How can an antibody grip a surface where charged and amide side chains are mixed in with hydrophobic ones? This site on a DUF370 domain-containing protein from Bacillaceae spreads that mixture over helices, strands and loops, and polar groups that get buried need partners to replace their water.

The target sequence: MYVHAGEDMMIRSNEIIAILERETVEYSQEIQKFLQHKEDLIINLSNGDFKSLIITQPHIYFSPIASSTLKKRLLDMKDHELMI

The starting Fv: VH: QLQLQESGPGLVKPSETLTLTCTVSGGSISSSRDRWVWIRQPPGKGLEWIGHIYDSGTAYYNPSLKSRVTVSVDTSKNQFSLKLNSVAATDTALYYCARVEIEELGVYSAIWGQGTLVTVSS VL: QSALTQPASVSGSPGQSITISCTGTSSGVRRFGYVSWYQQHPGKAPELMIYKDSNRPSGVSDRFSGSKSGNTASLTISGLQAEDEADYYCSSLRLFWYLVFGGGTKLTVL

Predicted structure:
């Protein structure tokens, strides 16, 4: 199962560890230090206006899609699977 | 008006530590969107970001300098400072401090100090 | 190395228009971010001329305009004047926290 994370990027839903809001990234010293150490694993899908951060193994995505939208898509996919 | 003024030694010997202070007037170090920035410019060359600090004391550094650089802030004195260890001749530059305001993930405004020349020489 | 590439120099005659380019390069990360432009006269601190790709701060002449298409930003100066002779730097935020400058462009007014 895949979720669209921006541009042409599709991410396997079972590889997603966390989805963070932009404000969490902007104001958390610990998250920013973590990201700085992982810079070579970051894939930026935004045009300078990222709205969420998607943490997977191994990559970290800066997504232009709001975290609430991504979480809703994941919940809708889960419900669709149960109905099939 | 907001004004920034760099102060510190104009001459530093190789292997010693360079310390510069930026004094802020006409405003205060208080907004979470403001970055208090150190930038340098070697003679006849381009601009290089050294690092910046927020009012909270959270600092970020140019990876090429990170092992040698510390930026600090003292909100009660309305100052922020640069410490560069183990200097060499290649650290000779005009050093600027700046206030860079960030809004919606972009620079919105930038106010620069006048700059102070630092020469590294024996 | 600079992730923003500018020509080393450009020149023009008074009254003409010139354009200075700023091209982003990616090293495993797609280039993004708003571009700012700074003007630096000799012996002076840089001054912000354009922010967020195309906006002018108050007091900056409307002869200065900025644009961005794909990974290339452009500063255009119309009605070139002698006082426009300066160094010009583009700048962007890499991954939100790195302030990056281009190598600079010397504008000569002939």
């Amino acid at each position: 199962m895949y979720v669209h994370a921006g541009e042409d990027m599709m991410i396997r839903s079972n590889e997603i560890i966390a989805i963070l809001e932009r404000e969490t990234v902007e104001y958390s010293q610990e998250i920013q230090k973590f990201l700085q150490h992982k810079e070579d694993l970051i894939i930026n899908l935004s045009n300078g206006d990222f709205k969420s951060l998607i943490i997977t193994q191994p990559h970290i995505y800066f997504s232009p899609i709001a975290s609430s939208t991504l979480k809703k898509r994941l919940l809708d996919m889960k419900d669709h699977e149960l109905m099939i | 008006q907001l004004q920034l003024q760099e102060s510190g030694p104009g001459l530093v010997k190789p292997s010693e530590t360079l310390t510069l202070t930026c004094t802020v007037s006409g405003g205060s170090i208080s907004s979470s969107r403001d970055r208090w920035v150190w930038i340098r410019q070697p003679p006849g060359k381009g601009l290089e970001w050294i690092g910046h600090i927020y009012d909270s004391g959270t600092a970020y550094y140019n990876p090429s300098l990170k092992s040698r650089v510390t930026v600090s802030v003292d909100t009660s004195k309305n100052q922020f400072s640069l410490k560069l260890n183990s200097v060499a001749a290649t650290d000779t530059a005009l050093y600027y401090c700046a206030r860079v305001e960030i809004e919606e993930l972009g620079v919105y405004s930038a106010i620069w100090g006048q700059g102070t020349l630092v020469t590294v020489s024996s | 190395q600079s992730a923003l590439t500018q020509p080393a120099s450009v020149s023009g005659s008074p009254g003409q228009s010139i354009t200075i380019s700023c091209t982003g390069t990616s090293s495993g990360v797609r280039r993004f971010g708003y571009v700012s432009w700074y003007q630096q006269h000799p012996g002076k601190a840089p001054e912000l001329m354009i922010y967020k790709d195309s906006n002018r701060p108050s007091g900056v002449s409307d002869r200065f305009s900025g644009s961005k298409s794909g990974n290339t930003a452009s500063l255009t100066i119309s009605g070139l004047q002698a006082e426009d002779e300066a160094d010009y730097y583009c700048s962007s935020l890499r991954l939100f926290w790195y302030l990056v400058f281009g190598g600079g462009t010397k504008l000569t007014v002939l």

Every structure here is modeled, and every verdict on binding is a prediction drawn from the modeled interface. Binder residues are marked HC (heavy chain) or LC (light chain), numbered sequentially along each. Each round alters the template, the best design so far.

Round 1 makes the swap LC G33A in CDR-L1, where the glycine only grazes target G48. Predicted binding is reduced. The variant has no reliable pose, so contacts cannot explain the cost of the methyl group.

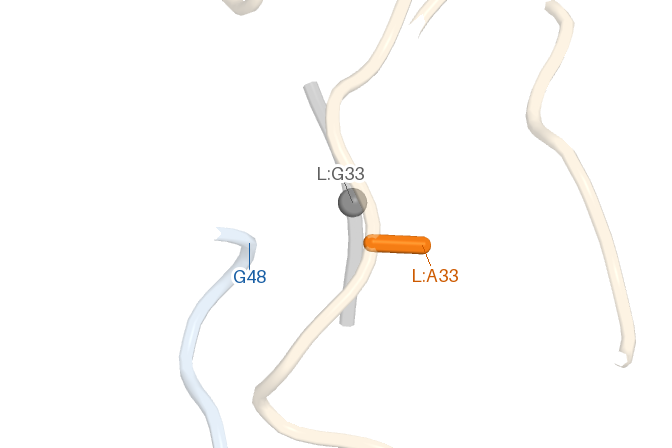
LC G33A beside target G48, with the old side chain in gray, the new one in orange and target residues in blue. Dashes in these pictures mark polar contacts in a single prediction; a bond that most other predictions lack is treated as absent in the text.

Round 2 pairs HC Y60F with LC F32Y. The CDR-H2 tyrosine hydrogen-bonds to and rests against target Q32, while the CDR-L1 phenylalanine brushes target N47 and G48. The pair ranks better and becomes the template. HC F60 lies along the target helix at Q32, K33 and Q36, and HC T58 and A59 now engage target K33; LC Y32 stays peripheral. Losing the hydroxyl may let the ring settle differently, though neither swap is isolated.

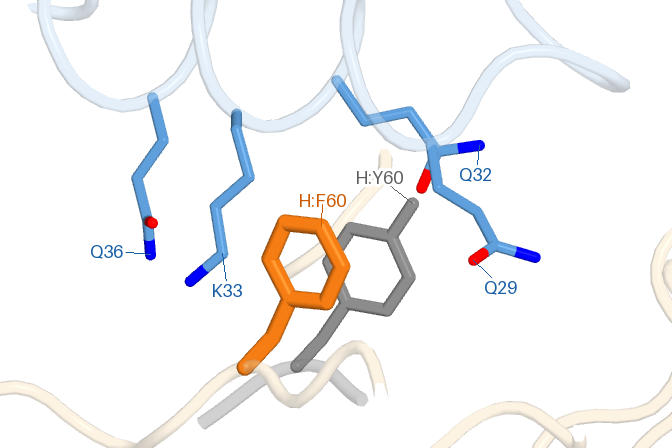
HC Y60F with target Q29, Q32, K33 and Q36.

Round 3 tries HC F60R, replacing that ring on target Q32, K33 and Q36. It scores far below the template. No trustworthy pose emerges, but a flexible cation plausibly packs less well than a ring, especially beside the target's positive K33.

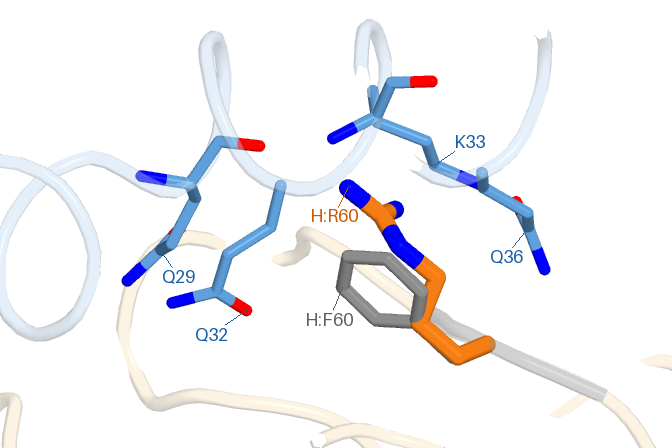
HC F60R laid onto the template's pose, with target Q29, Q32, K33 and Q36.

Round 4 combines HC T58Q, HC F60N and LC Y34L. The threonine hydrogen-bonds to target Q29, the phenylalanine covers the same helix, and the tyrosine skims target G48 and D49. Predicted binding is greatly reduced. The pose is uncertain; disturbed helix packing is a reasonable guess, but blame cannot be divided.

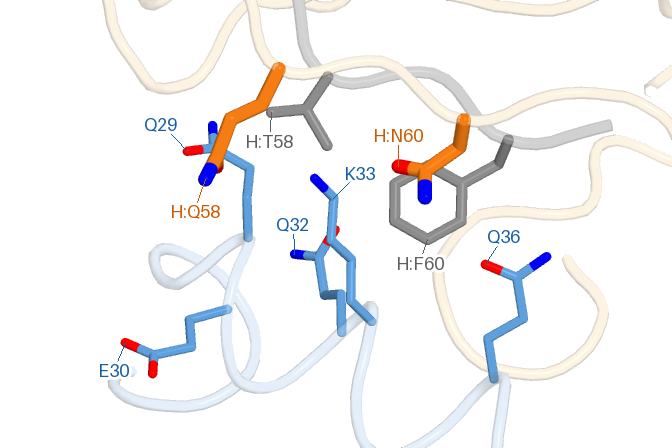
HC T58Q and F60N with target Q29, Q32, K33 and Q36.

Round 5 joins LC G33A, next to target G48, with LC F96Y, whose original ring sits against target E26 and Q32. The variant ranks worse. The alanine still only grazes target G48, and the tyrosine adds target V25, so the contacts show no obvious defect. Given round 1, the alanine may be responsible.

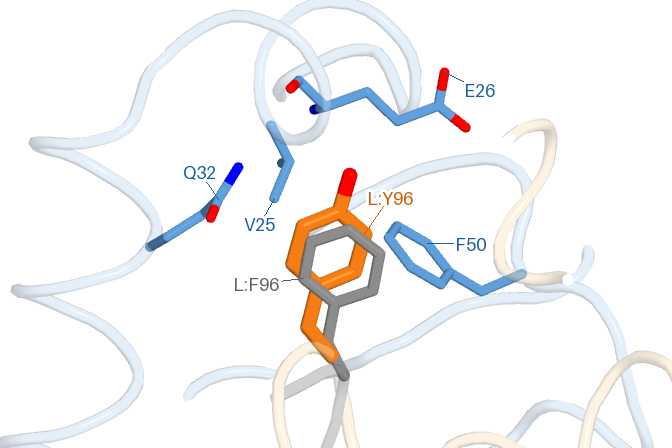
LC F96Y with target V25, E26, Q32 and F50.

Round 6 makes LC L95G in CDR-L3, removing a leucine that leans on target E39 and I42. Predicted binding is greatly improved, and the swap is kept. Glycine itself hardly reaches target F62, but CDR-H3 gains: HC E104 meets target D49, and HC L105 settles against target G48 with a hydrogen bond between backbones. Less bulk, or a freer backbone, probably lets the neighboring loop seat more closely.

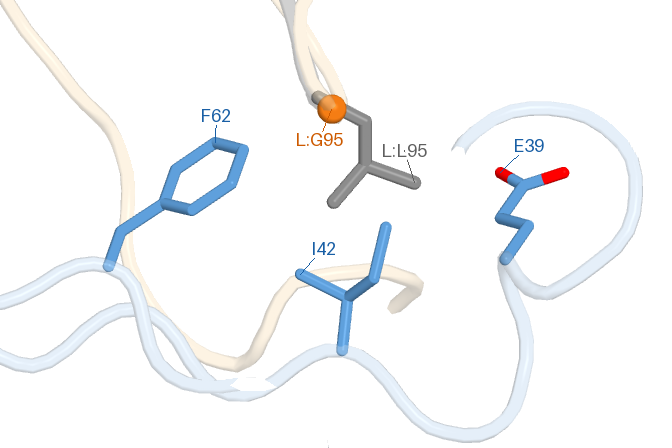
LC L95G with target E39, I42 and F62.

Round 7 tries HC E104Y with LC G33F. The glutamate forms a salt bridge with target R22 and touches target D49; the glycine lies lightly against target N44, N47 and G48. The design ranks far worse. LC F33 reaches target F50 and F62, but the tyrosine cannot keep the salt bridge. HC R33 also loses its bridge to target E26, and HC L105 its hold on target G48. These losses apparently outweigh the new packing.

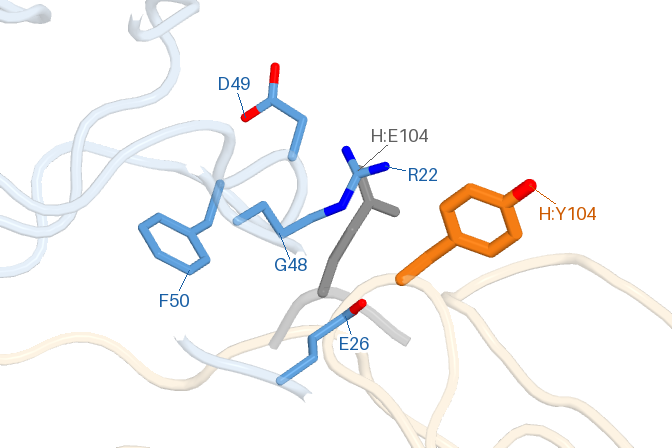
HC E104Y with target R22, E26, G48, D49 and F50.

Round 8 brings HC R33F, LC V29P and LC R30L. HC R33 pairs with target E26 and hydrogen-bonds to target Y27; LC V29 skims the target strand from I42 to N44, and LC R30 rests on its I43. The result scores far below the template. There is no dependable pose, though a lost ion pair and a proline constraining CDR-L1 are both plausible causes.

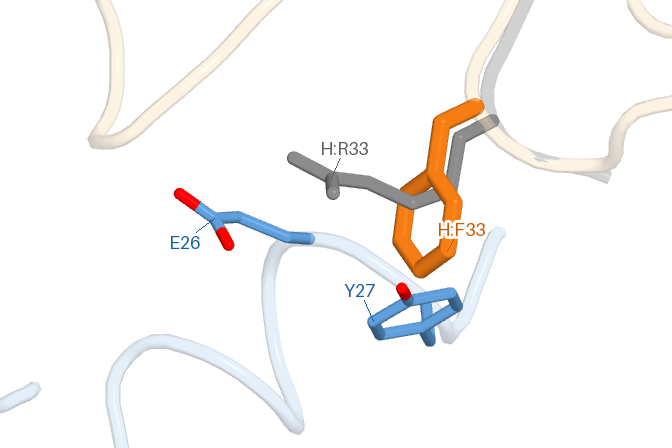
HC R33F laid onto the template's pose, with target E26 and Y27.

Round 9 combines HC E104Y, at the glutamate bridging to target R22, with LC G95L, at the glycine near target F62. Predicted binding is sharply reduced. The leucine returns to target E39, while the salt bridges to target R22 and E26 vanish and HC L105 leaves target G48. This fits the reading of round 6, although the tyrosine could contribute too.

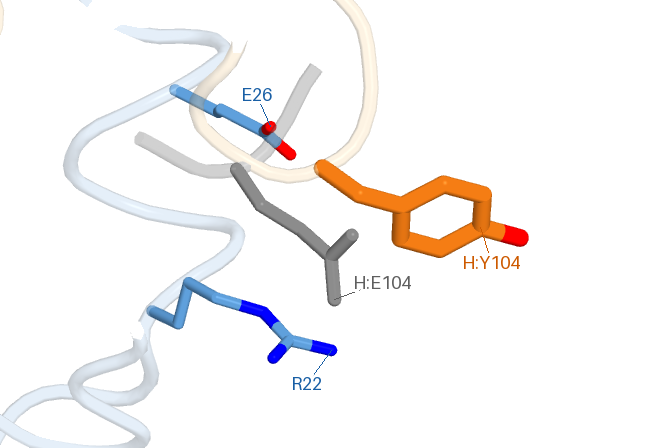
HC E104Y with target R22 and E26, the old binder laid onto the new pose.

Round 10 changes that glutamate alone, with HC E104H, against target R22 and D49. It scores below the template. Histidine keeps both neighbors, hydrogen-bonds to target D49 and reaches target F50, yet forms no salt bridge. Charge pairing seems to matter more here than extra contact.

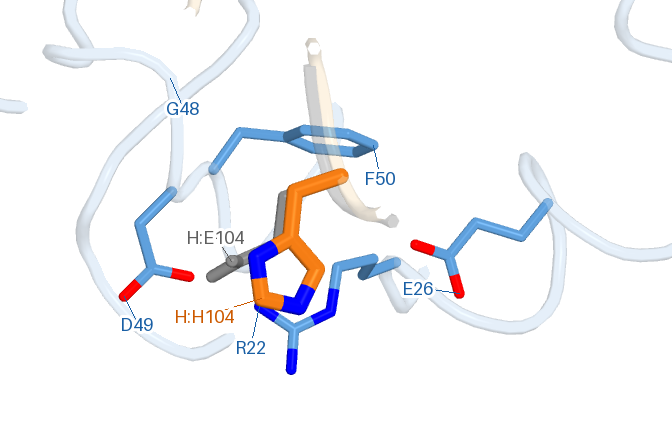
HC E104H with target R22, E26, G48, D49 and F50.

Round 11 tests LC Y34L, where the tyrosine now lies against target G48 and D49. The variant ranks worse. Leucine retains target G48 but loses D49, suggesting that a broad ring covers this loop better.

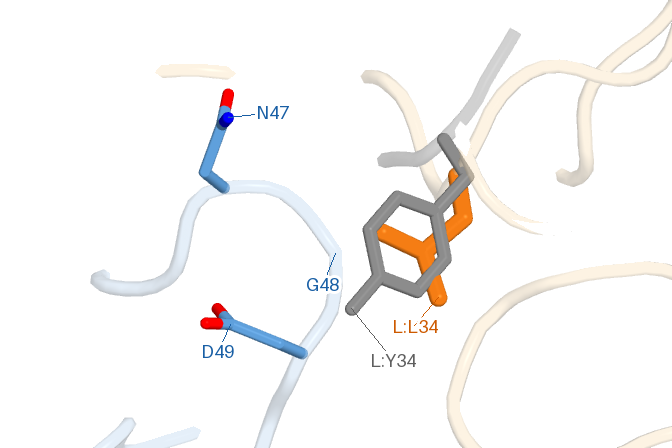
LC Y34L with target N47, G48 and D49.

Round 12 replaces the same ring over target G48 and D49 through LC Y34V. Predicted binding is greatly reduced. Valine scarcely reaches target G48, and the heavy chain loses its salt bridge to target E26, its packing against D49 and its backbone bond to G48. The tyrosine's reach probably helps position both chains.

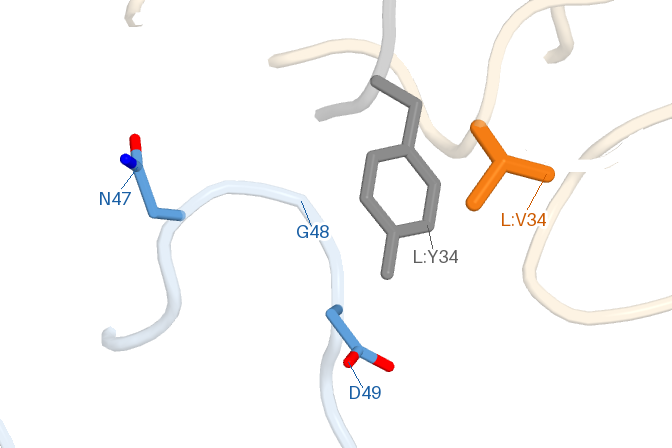
LC Y34V with target N47, G48 and D49.

Round 13 makes HC D34N, LC R31Q and LC Y98K. In the template, neither the aspartate nor the tyrosine has a steady target contact, whereas LC R31 bridges to target E7 and hydrogen-bonds to target N44 and N47. The trio scores above the template and is carried forward. LC K98 forms a salt bridge with target E39, LC Q31 only brushes target N44, and LC R30 picks up a hydrogen bond to target N47; HC N34 stays unengaged. The new ion pair may drive the gain, but no variant separates the swaps.

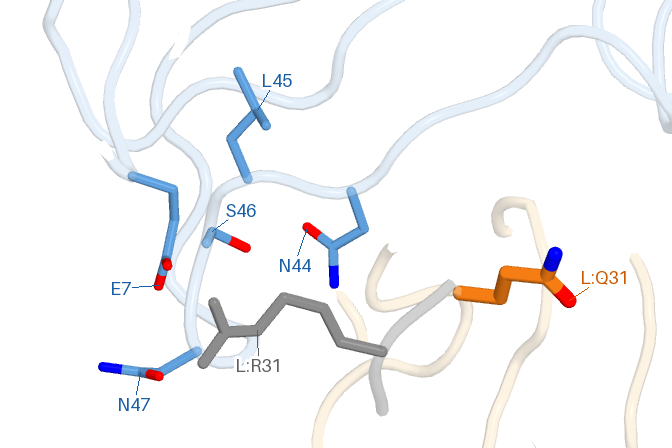
LC R31Q with target E7, N44, S46 and N47.

Round 14 tries HC V100E, HC E104Y and LC N55K. Of the old residues, only HC E104 steadily engages the target, at R22, D49 and, through its backbone, E26. The design ranks far worse. Tyrosine again gives up the salt bridge and target D49, CDR-L1 loses contacts with target N47, and neither added charge finds a target partner. The recurring tyrosine is the likeliest cause, though it is never tested alone.

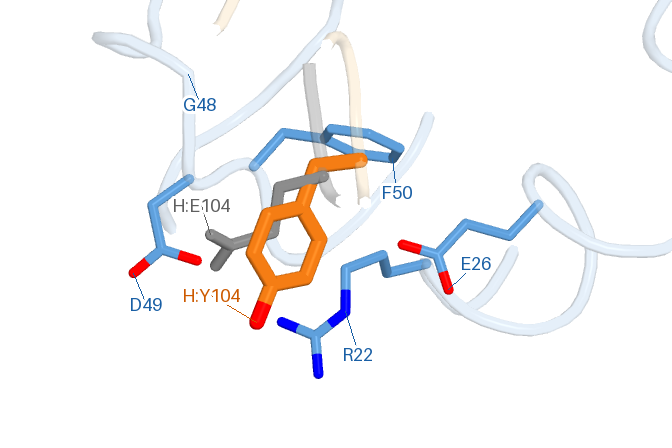
HC E104Y among target R22, E26, G48, D49 and F50.

Round 15 pairs HC F60E with LC Y32S. The phenylalanine rests on target Q32 and K33, and the tyrosine's backbone hydrogen-bonds to target N44. It scores far below the template. The pose is unresolved, but as with arginine and asparagine, a polar group at HC 60 may substitute poorly for the ring.

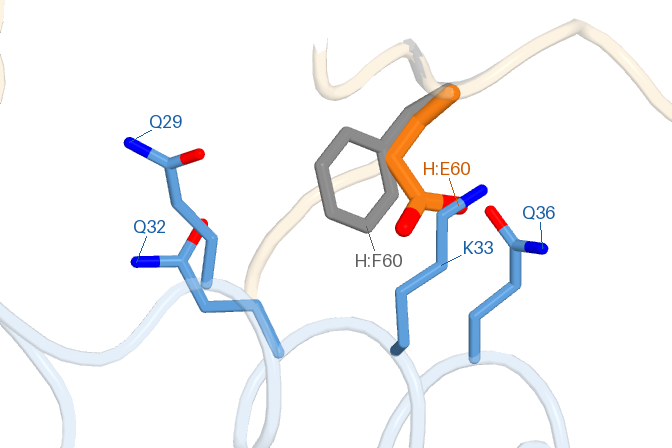
HC F60E laid onto the template's pose, with target Q29, Q32, K33 and Q36.

The best design overall is that of round 13, which ranks far better than the start and carries HC D34N and Y60F with LC R31Q, F32Y, L95G and Y98K.

Its sequence: VH: QLQLQESGPGLVKPSETLTLTCTVSGGSISSSRNRWVWIRQPPGKGLEWIGHIYDSGTAFYNPSLKSRVTVSVDTSKNQFSLKLNSVAATDTALYYCARVEIEELGVYSAIWGQGTLVTVSS VL: QSALTQPASVSGSPGQSITISCTGTSSGVRQYGYVSWYQQHPGKAPELMIYKDSNRPSGVSDRFSGSKSGNTASLTISGLQAEDEADYYCSSLRGFWKLVFGGGTKLTVL

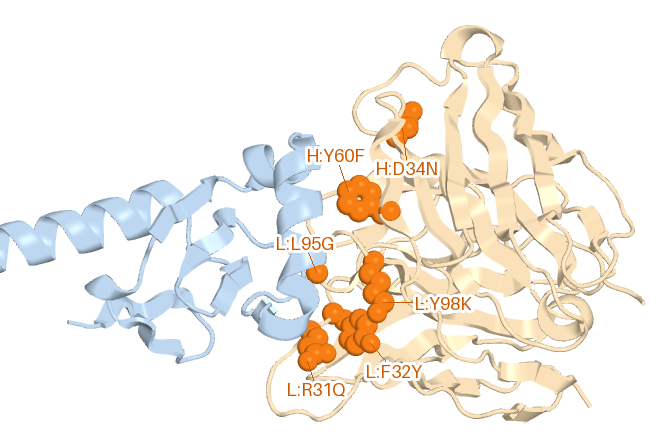
The final complex, target in pale blue and binder in pale orange, with side chains that differ from the start as orange spheres.

The predictions favor a binder that answers this target's charges: an acid at HC 104 for target R22, arginine at HC 33 for target E26, and cations at LC 94 and 98 for target E39. Only the first is probed by a single swap. They also favor rings, with phenylalanine at HC 60 on the helix and tyrosine at LC 34 over the loop around target G48. In the final model, HC L105 and LC F96 cover target F50 and F62, LC W97 lies on target L35, and LC R30 ties down target E7, N44 and N47.

Glycine is preferred at LC 95 and LC 33, perhaps because it leaves the loops room to seat. What the predictions discourage is bulk at those glycines, charged or amide side chains at HC 60, smaller aliphatic ones at LC 34, and trading the HC 104 salt bridge for extra packing.